# Reading a minibinder's interface with an S-layer protein

The target is an S-layer homology domain-containing protein from Lysinibacillus sphaericus.

Target sequence: MASAAGFSDVAGNDHEVAINALADAGIINGYADGSFKPNQTINRGQVVKLLGRYLEAQGQEIPADWNSKQRFNDLPVTAEEELVKYAALAKDAGVFNGSNGNLNASQTMQRQQMAVVLVRAIKE

Starting binder sequence: QSDDFFDFAPLSDEDIKRYLRRASNLPGFKRVGQLFFDLFDKGGPNISDEELDEAFDKFIRSQ

Modelled complex:
Amino acid sequence: MASAAGFSDVAGNDHEVAINALADAGIINGYADGSFKPNQTINRGQVVKLLGRYLEAQGQEIPADWNSKQRFNDLPVTAEEELVKYAALAKDAGVFNGSNGNLNASQTMQRQQMAVVLVRAIKE
Amino acid sequence: QSDDFFDFAPLSDEDIKRYLRRASNLPGFKRVGQLFFDLFDKGGPNISDEELDEAFDKFIRSQ
Repeated sequence: MASAAGFSDVAGNDHEVAINALADAGIINGYADGSFKPNQTINRGQVVKLLGRYLEAQGQEIPADWNSKQRFNDLPVTAEEELVKYAALAKDAGVFNGSNGNLNASQTMQRQQMAVVLVRAIKE
Repeated sequence: QSDDFFDFAPLSDEDIKRYLRRASNLPGFKRVGQLFFDLFDKGGPNISDEELDEAFDKFIRSQ
């Protein structure tokens, strides 16, 4: 996969320009077969935890009210501690706003959607 | 479509340009992008907390 200008499976994709630009910048890599696999998925809750850890490592603080203020309708503050903490951090940082008030931690997100998450993660 | 349901919008060309300018000014941003995208290779929808911890530990050590 020499600095290929395009992947075999992103032509016509809504995110084609973003995918190619991020790959050209070396921020994302495709696979050895020349594909990007834009519809490959990962558990959303794990993305939220990893994102929160990244934001914390960059100096952002876990909100003091993380265990007393519910931020998503489907995530009570009594749920899994790491998820509650990092969902709070990501929400307050504006990085991960959810869908219709829900985190949907057990649902998936697609590889092509990660670019939006990364933009939000670096906006300040 | 399904992108609307998950509250994610496609990136515009201007967002992409802004991305690239910010990435060039943020030490480690390329590496954090690689960390997030490499998780799709290893874990998919069932990545464990232990796999997440390991991936993050490796990321921190590479800084």

All structures and binding effects here are computed estimates that await experimental confirmation.

## The binder's helices 3 and 4

Step 1. Does changing the binder's aspartate 7 to leucine, leucine 26 to isoleucine and aspartate 53 to tryptophan improve recognition of the target?

Result: No, predicted recognition worsens, and the starting design remains the template, the best design so far. Binder Asp53 forms a salt bridge with target Arg53, which uncharged tryptophan cannot replace, while the other two positions only graze the target. That lost pairing may matter, but the variant has no reliable bound model.

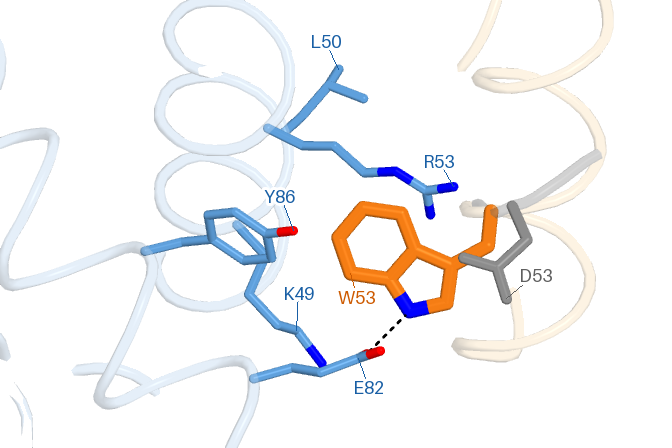
Aspartate 53 to tryptophan near target Arg53 and Glu82, with the old side chain gray, the new one orange and target residues blue. Throughout, dashed lines are the polar contacts of just the one model drawn; the description keeps to bonds found in a majority of the models.

Step 2. Do glutamine 34 to glutamate, phenylalanine 40 to isoleucine and phenylalanine 56 to leucine make a better, worse or equivalent binder?

Result: A far worse binder is predicted, with no dependable placement. In the template, Phe40 lies against target Gln40, Thr41, Ile42, Gln110, Arg111 and Met114, and Phe56 against target Leu50, Arg53 and Tyr54. Smaller side chains may cover these patches poorly, while Glu34 brings charge beside target Ile27.

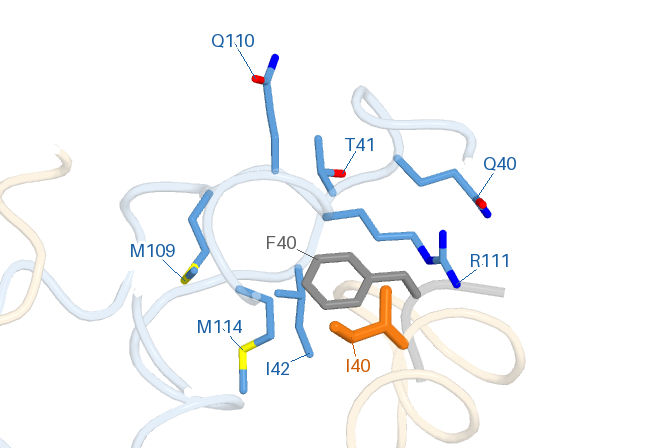
Phenylalanine 40 to isoleucine among target Ile42, Arg111 and Met114.

Step 3. What is the binding outcome of phenylalanine 37 to histidine with phenylalanine 40 to glutamine?

Result: A large predicted reduction. Binder Phe37 normally occupies a mostly hydrophobic pocket of target Ile28, Phe36, Arg111, Met114 and Leu118. Burying polar groups here and at position 40 is probably costly, though the new arrangement is uncertain.

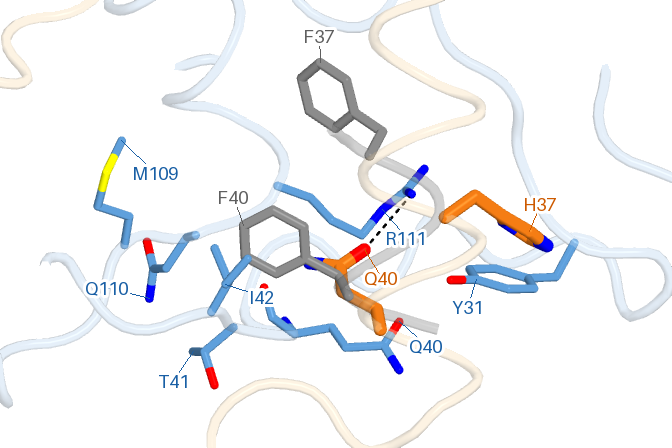
Phenylalanine 40 to glutamine and phenylalanine 37 to histidine, with target Tyr31, Ile42 and Arg111.

Step 4. Does the variant with aspartate 3 to serine and phenylalanine 56 to tryptophan lose affinity?

Result: No, it gains greatly in predicted affinity and becomes the template. On helix 4, Trp56 retains target Leu50, Arg53 and Tyr54 and also reaches Ala57. Elsewhere, binder Gly44 gains a backbone hydrogen bond with target Asn43. Position 3 has no steady contact before or after, so the larger ring is the likelier cause, although the substitutions are not separated.

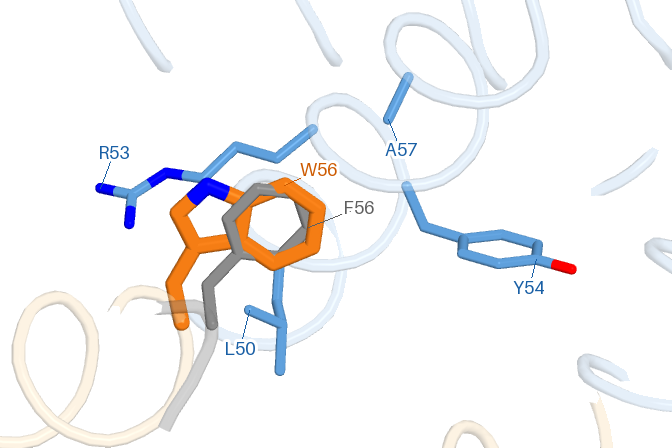
Phenylalanine 56 to tryptophan against target Leu50, Arg53, Tyr54 and Ala57.

Step 5. Could you say whether lysine 30 to leucine with leucine 35 to tryptophan is favourable for binding?

Result: No, it is predicted to be strongly unfavourable. On the template's helix 3, Lys30 touches target Gly26 and Leu35 touches target Leu50. No trustworthy complex emerges; tryptophan may crowd a surface already shared with binder Trp56.

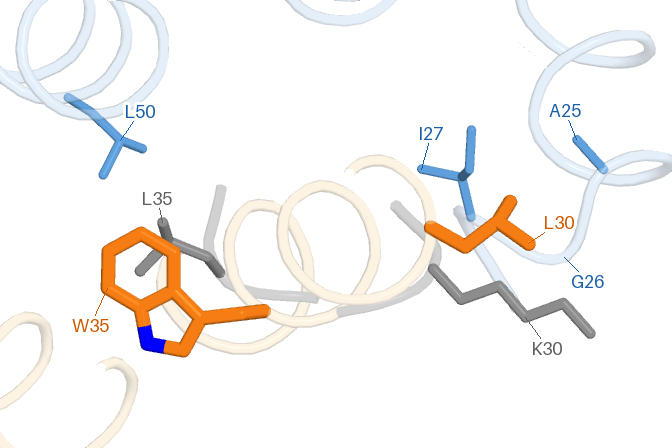
Lysine 30 to leucine and leucine 35 to tryptophan, with target Gly26, Ile27 and Leu50.

Step 6. With phenylalanine 29 to methionine, leucine 52 to glutamine and phenylalanine 59 to valine, is binding better, worse or the same as the template's?

Result: Far worse, as modelled, and the binder cannot be placed reliably. Its Phe29 normally meets target Ile27 and Ile122, and its Leu52 meets target Gln46, Lys49 and Leu50; Phe59 has no steady partner. Polar glutamine at 52 plausibly weakens helix 4's nonpolar face.

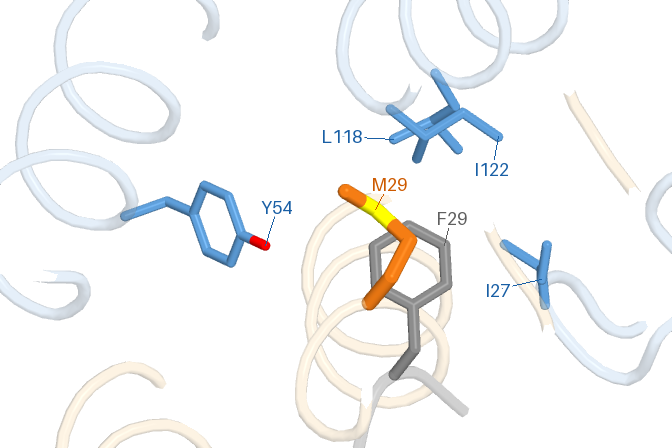
Phenylalanine 29 to methionine near target Ile27, Leu118 and Ile122.

Step 7. Do phenylalanine 37 to tyrosine and aspartate 53 to glutamate confer improved recognition?

Result: No, predicted recognition worsens sharply. Glutamate keeps the charge that pairs with target Arg53, so suspicion falls on tyrosine's hydroxyl, which may not suit the pocket around target Met114, Ala115 and Leu118. No convincing bound structure is available to check this.

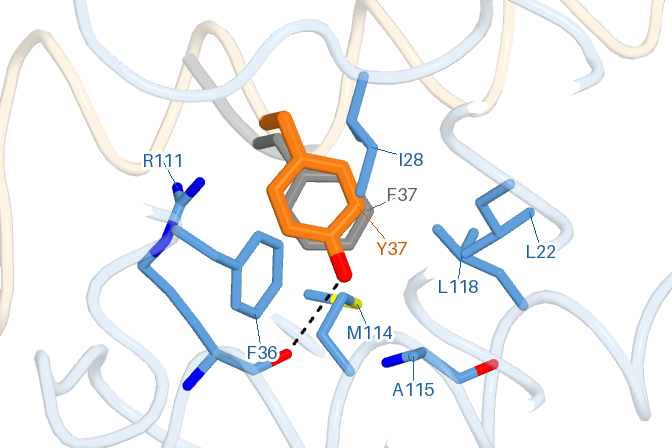
Phenylalanine 37 to tyrosine among target Ile28, Phe36, Met114 and Leu118.

## The binder's N-terminal region and central helix

Step 8. Do isoleucine 16 to valine and leucine 39 to phenylalanine give a better, worse or equivalent binder?

Result: A worse binder is predicted. Val16 keeps target Val17 and adds Ala18, while Phe39 keeps target Ile42 and Leu50 and adds Gln46. However, binder Asp7 loses its salt bridge to target Arg44, and binder Phe36 leaves target Tyr54. Losses elsewhere may outweigh the local gains.

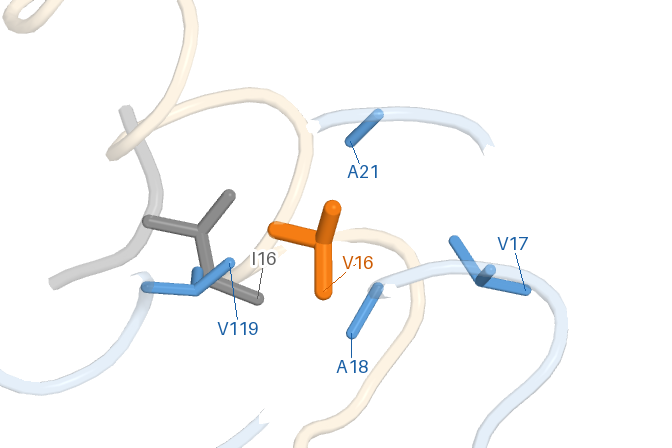
Isoleucine 16 to valine beside target Val17, Ala18 and Ala21.

Step 9. What is the binding outcome of phenylalanine 40 to histidine, leucine 52 to phenylalanine and phenylalanine 59 to leucine?

Result: A large computed reduction, with the docking unresolved. Histidine keeps a ring at 40 but offers target Ile42 and Met114 a smaller, more polar one. Extra bulk at 52 could also crowd target Leu50.

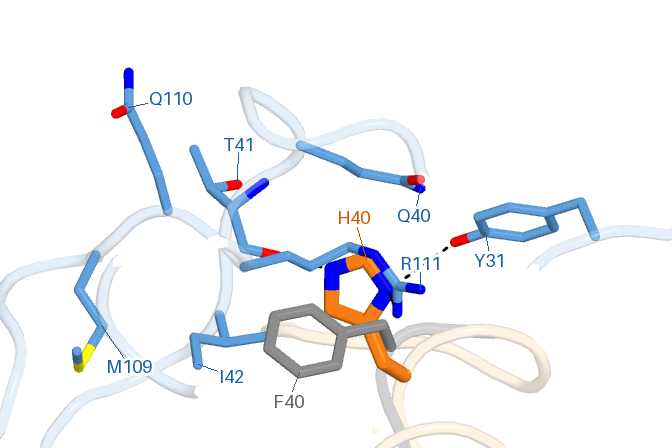
Phenylalanine 40 to histidine near target Gln40, Ile42 and Arg111.

Step 10. Does the variant with tyrosine 19 to phenylalanine and phenylalanine 40 to valine lose affinity?

Result: Yes, much predicted affinity is lost. On helix 2, Phe19 keeps target Val119 and Ile122 and adds Ala21, Leu22, Ala25 and Ile27. Val40, however, reaches only target Ile42 and Arg111, suggesting that wider packing at 19 cannot offset an underfilled central site.

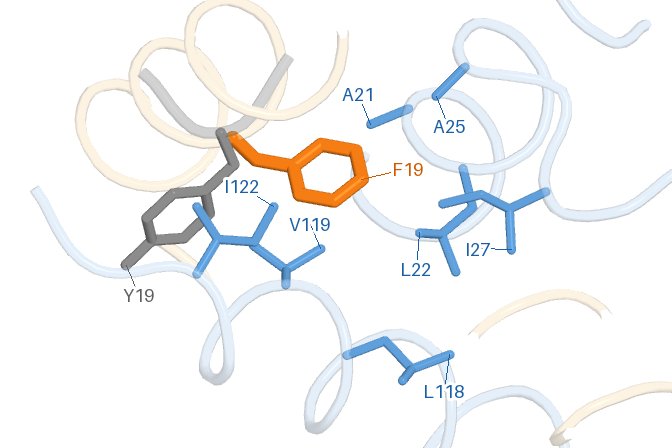
Tyrosine 19 to phenylalanine among target Leu22, Val119 and Ile122.

Step 11. Could you say whether serine 2 to alanine, tyrosine 19 to arginine and glycine 33 to alanine are together favourable?

Result: Yes, they are predicted to be favourable, and this becomes the template. Arg19 gives up target Ile122, keeps Val119 and hydrogen bonds to the backbone of target Arg120, despite their like charges. Ala2 gains a backbone hydrogen bond to target Gln113. Ala33 has as little contact as glycine did but may stabilize helix 3. Any of these could contribute.

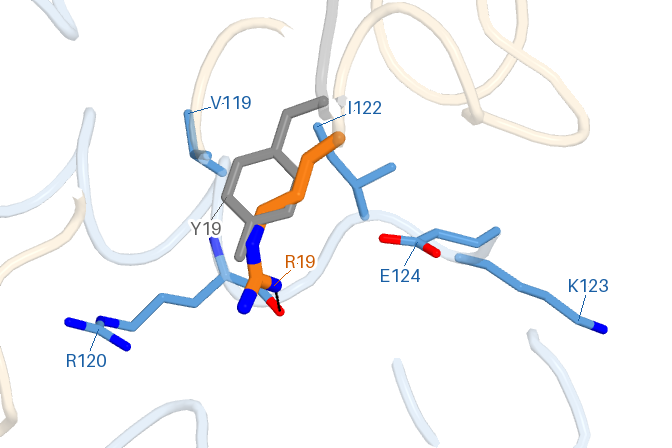
Tyrosine 19 to arginine beside target Val119, Arg120 and Ile122.

Step 12. With serine 3 to leucine, phenylalanine 8 to tryptophan and phenylalanine 40 to glutamate, is binding better, worse or the same?

Result: Far worse by prediction, with no credible bound arrangement. Glutamate would put a charge against target Ile42 and Met114, a cost that nearby Arg111 may not repay. Enlarging binder Phe8 could also disturb its fit against target Phe96 and Arg120.

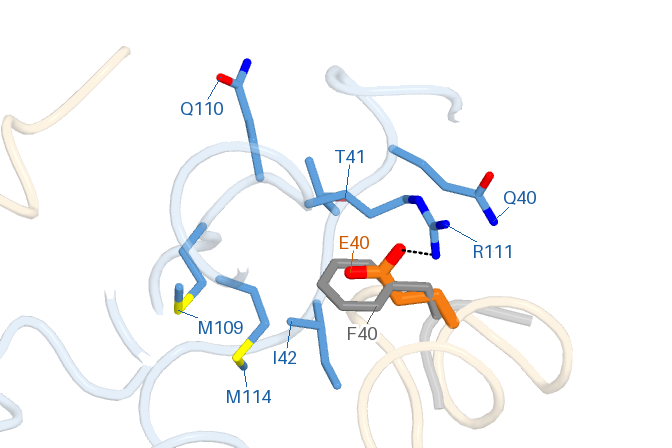
Phenylalanine 40 to glutamate among target Ile42, Arg111 and Met114.

Step 13. What is the binding outcome of phenylalanine 8 to tyrosine with phenylalanine 37 to glutamine?

Result: A predicted reduction. Tyr8 leaves the target stretch from Gly94 to Asn97, keeping only Arg120. Gln37 retains target Arg111 but loses the pocket's hydrophobic walls. Both changes fit the idea that these sites prefer nonpolar rings.

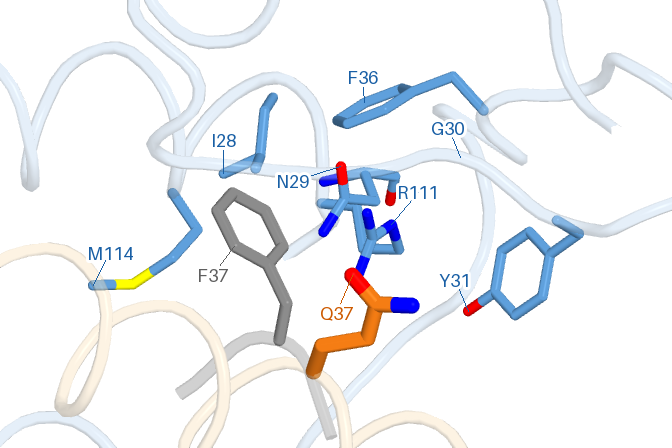
Phenylalanine 37 to glutamine near target Ile28, Phe36 and Arg111.

Step 14. Do leucine 11 to proline and phenylalanine 40 to isoleucine make a better, worse or equivalent binder?

Result: A worse binder, as computed. Loop residue Pro11 trades target Val119 and Arg120 for Val116, and Ile40 loses target Thr41, Gln110 and the backbone hydrogen bond to Gln40. Binder Asp7 and Ala9 also change their hydrogen bonding, perhaps because proline constrains the loop.

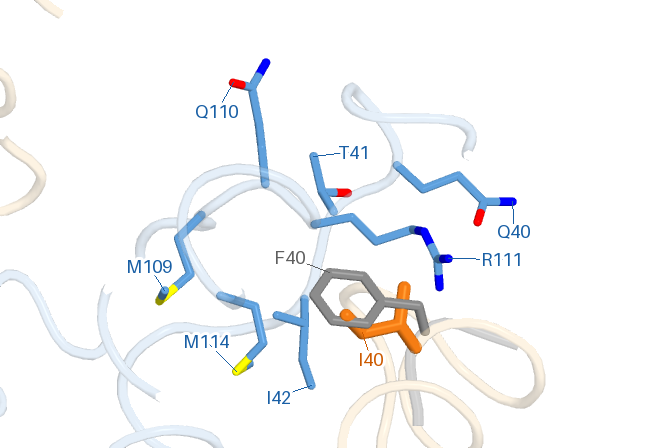
Phenylalanine 40 to isoleucine with target Gln40, Thr41, Ile42 and Gln110.

## The central site and its flanks

Step 15. Is binding affinity improved by phenylalanine 40 to tyrosine, isoleucine 47 to glutamate and tryptophan 56 to arginine?

Result: No, a large reduction is predicted, and the bound geometry is uncertain. Arginine would replace a broad ring with positive charge beside target Arg53. Glu47 removes a nonpolar partner of target Gln46, and Tyr40 adds a hydroxyl to a closely surrounded site. Each could do harm.

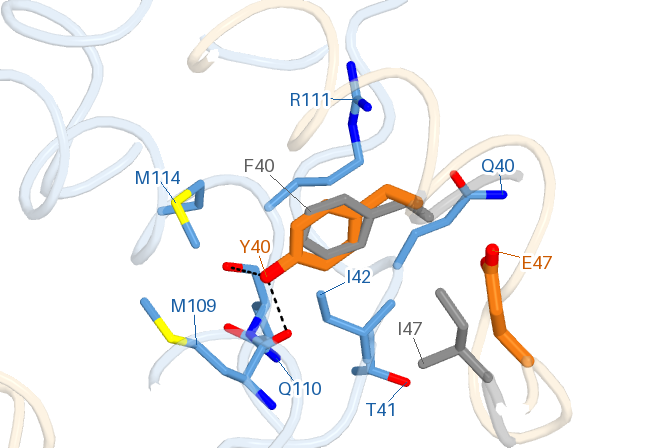
Phenylalanine 40 to tyrosine and isoleucine 47 to glutamate, with target Ile42, Arg111 and Met114.

Step 16. Does the variant with aspartate 7 to alanine and phenylalanine 40 to methionine lose affinity?

Result: Yes, predicted affinity falls steeply. Ala7 loses backbone hydrogen bonds with target Asn97 and Gly98. Met40 keeps target Thr41, Ile42, Arg111 and Met114 but loses Gln40 and Gln110, so a flexible hydrophobic chain may be a poor stand-in for a flat ring.

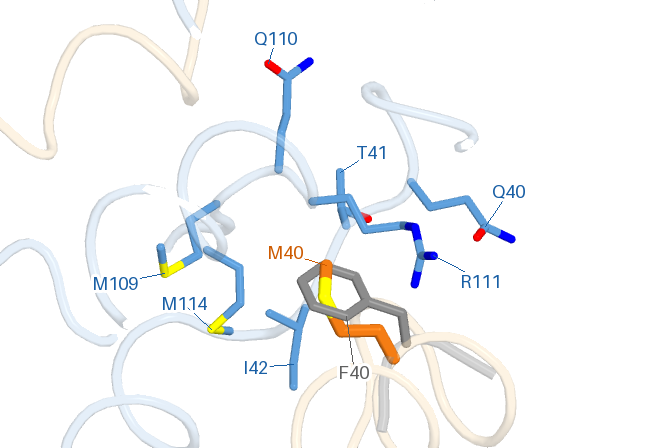
Phenylalanine 40 to methionine among target Gln40, Ile42, Gln110 and Met114.

Step 17. Could you say whether alanine 9 to threonine with phenylalanine 29 to leucine is favourable?

Result: Yes, it is favourable by prediction and becomes the template. Leu29 keeps target Ile27 and Ile122 but loses Leu22 and Leu118, and Thr9 loses a backbone hydrogen bond to target Arg120. These local contacts do not explain the gain. Repositioning may help, since binder Ser3 and Asp7 gain backbone hydrogen bonds to target Ser99 and Arg120 respectively, and binder Phe8 meets target Val116.

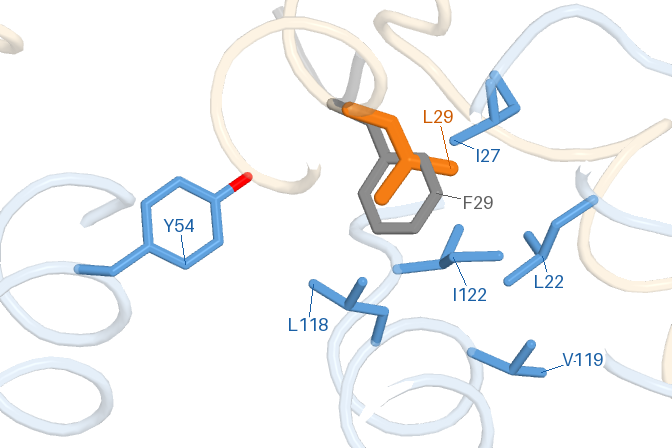
Phenylalanine 29 to leucine near target Ile27, Leu118 and Ile122.

## The whole interface

The best design carries the substitutions of steps 4, 11 and 17 and is predicted to bind far better than the start, with a confidently modelled interface.

Final sequence: QASDFFDFTPLSDEDIKRRLRRASNLPGLKRVAQLFFDLFDKGGPNISDEELDEAWDKFIRSQ

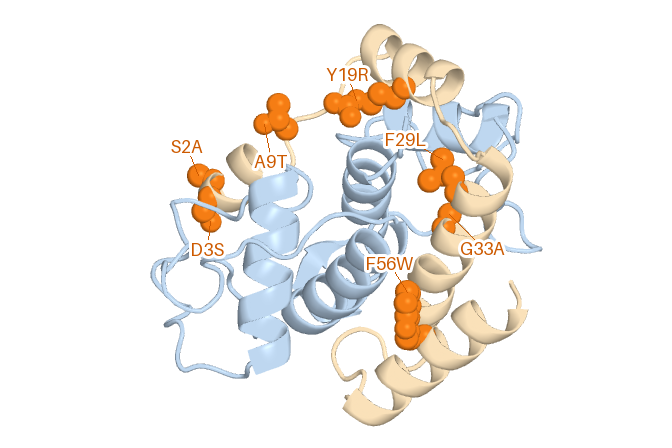
The final complex, with the target pale blue, the binder pale orange and side chains that differ from the start as orange spheres.

What does this target want? The predictions favour phenylalanine at binder positions 37 and 40, both against target Arg111 and Met114. Every variant replacing either fares worse, although none isolates a single substitution. Around target Leu50, they favour nonpolar Leu35, Phe36 and Leu52 and the broad ring of Trp56 on the binder, with its Asp53 pairing with target Arg53.

The flanks appear more adaptable, accepting arginine at binder position 19 and leucine at 29, while Phe8 seems best retained. The predictions argue against small, flexible, polar or charged replacements for the central rings, even tyrosine, and against extra bulk at 35 or 52 or positive charge at 56.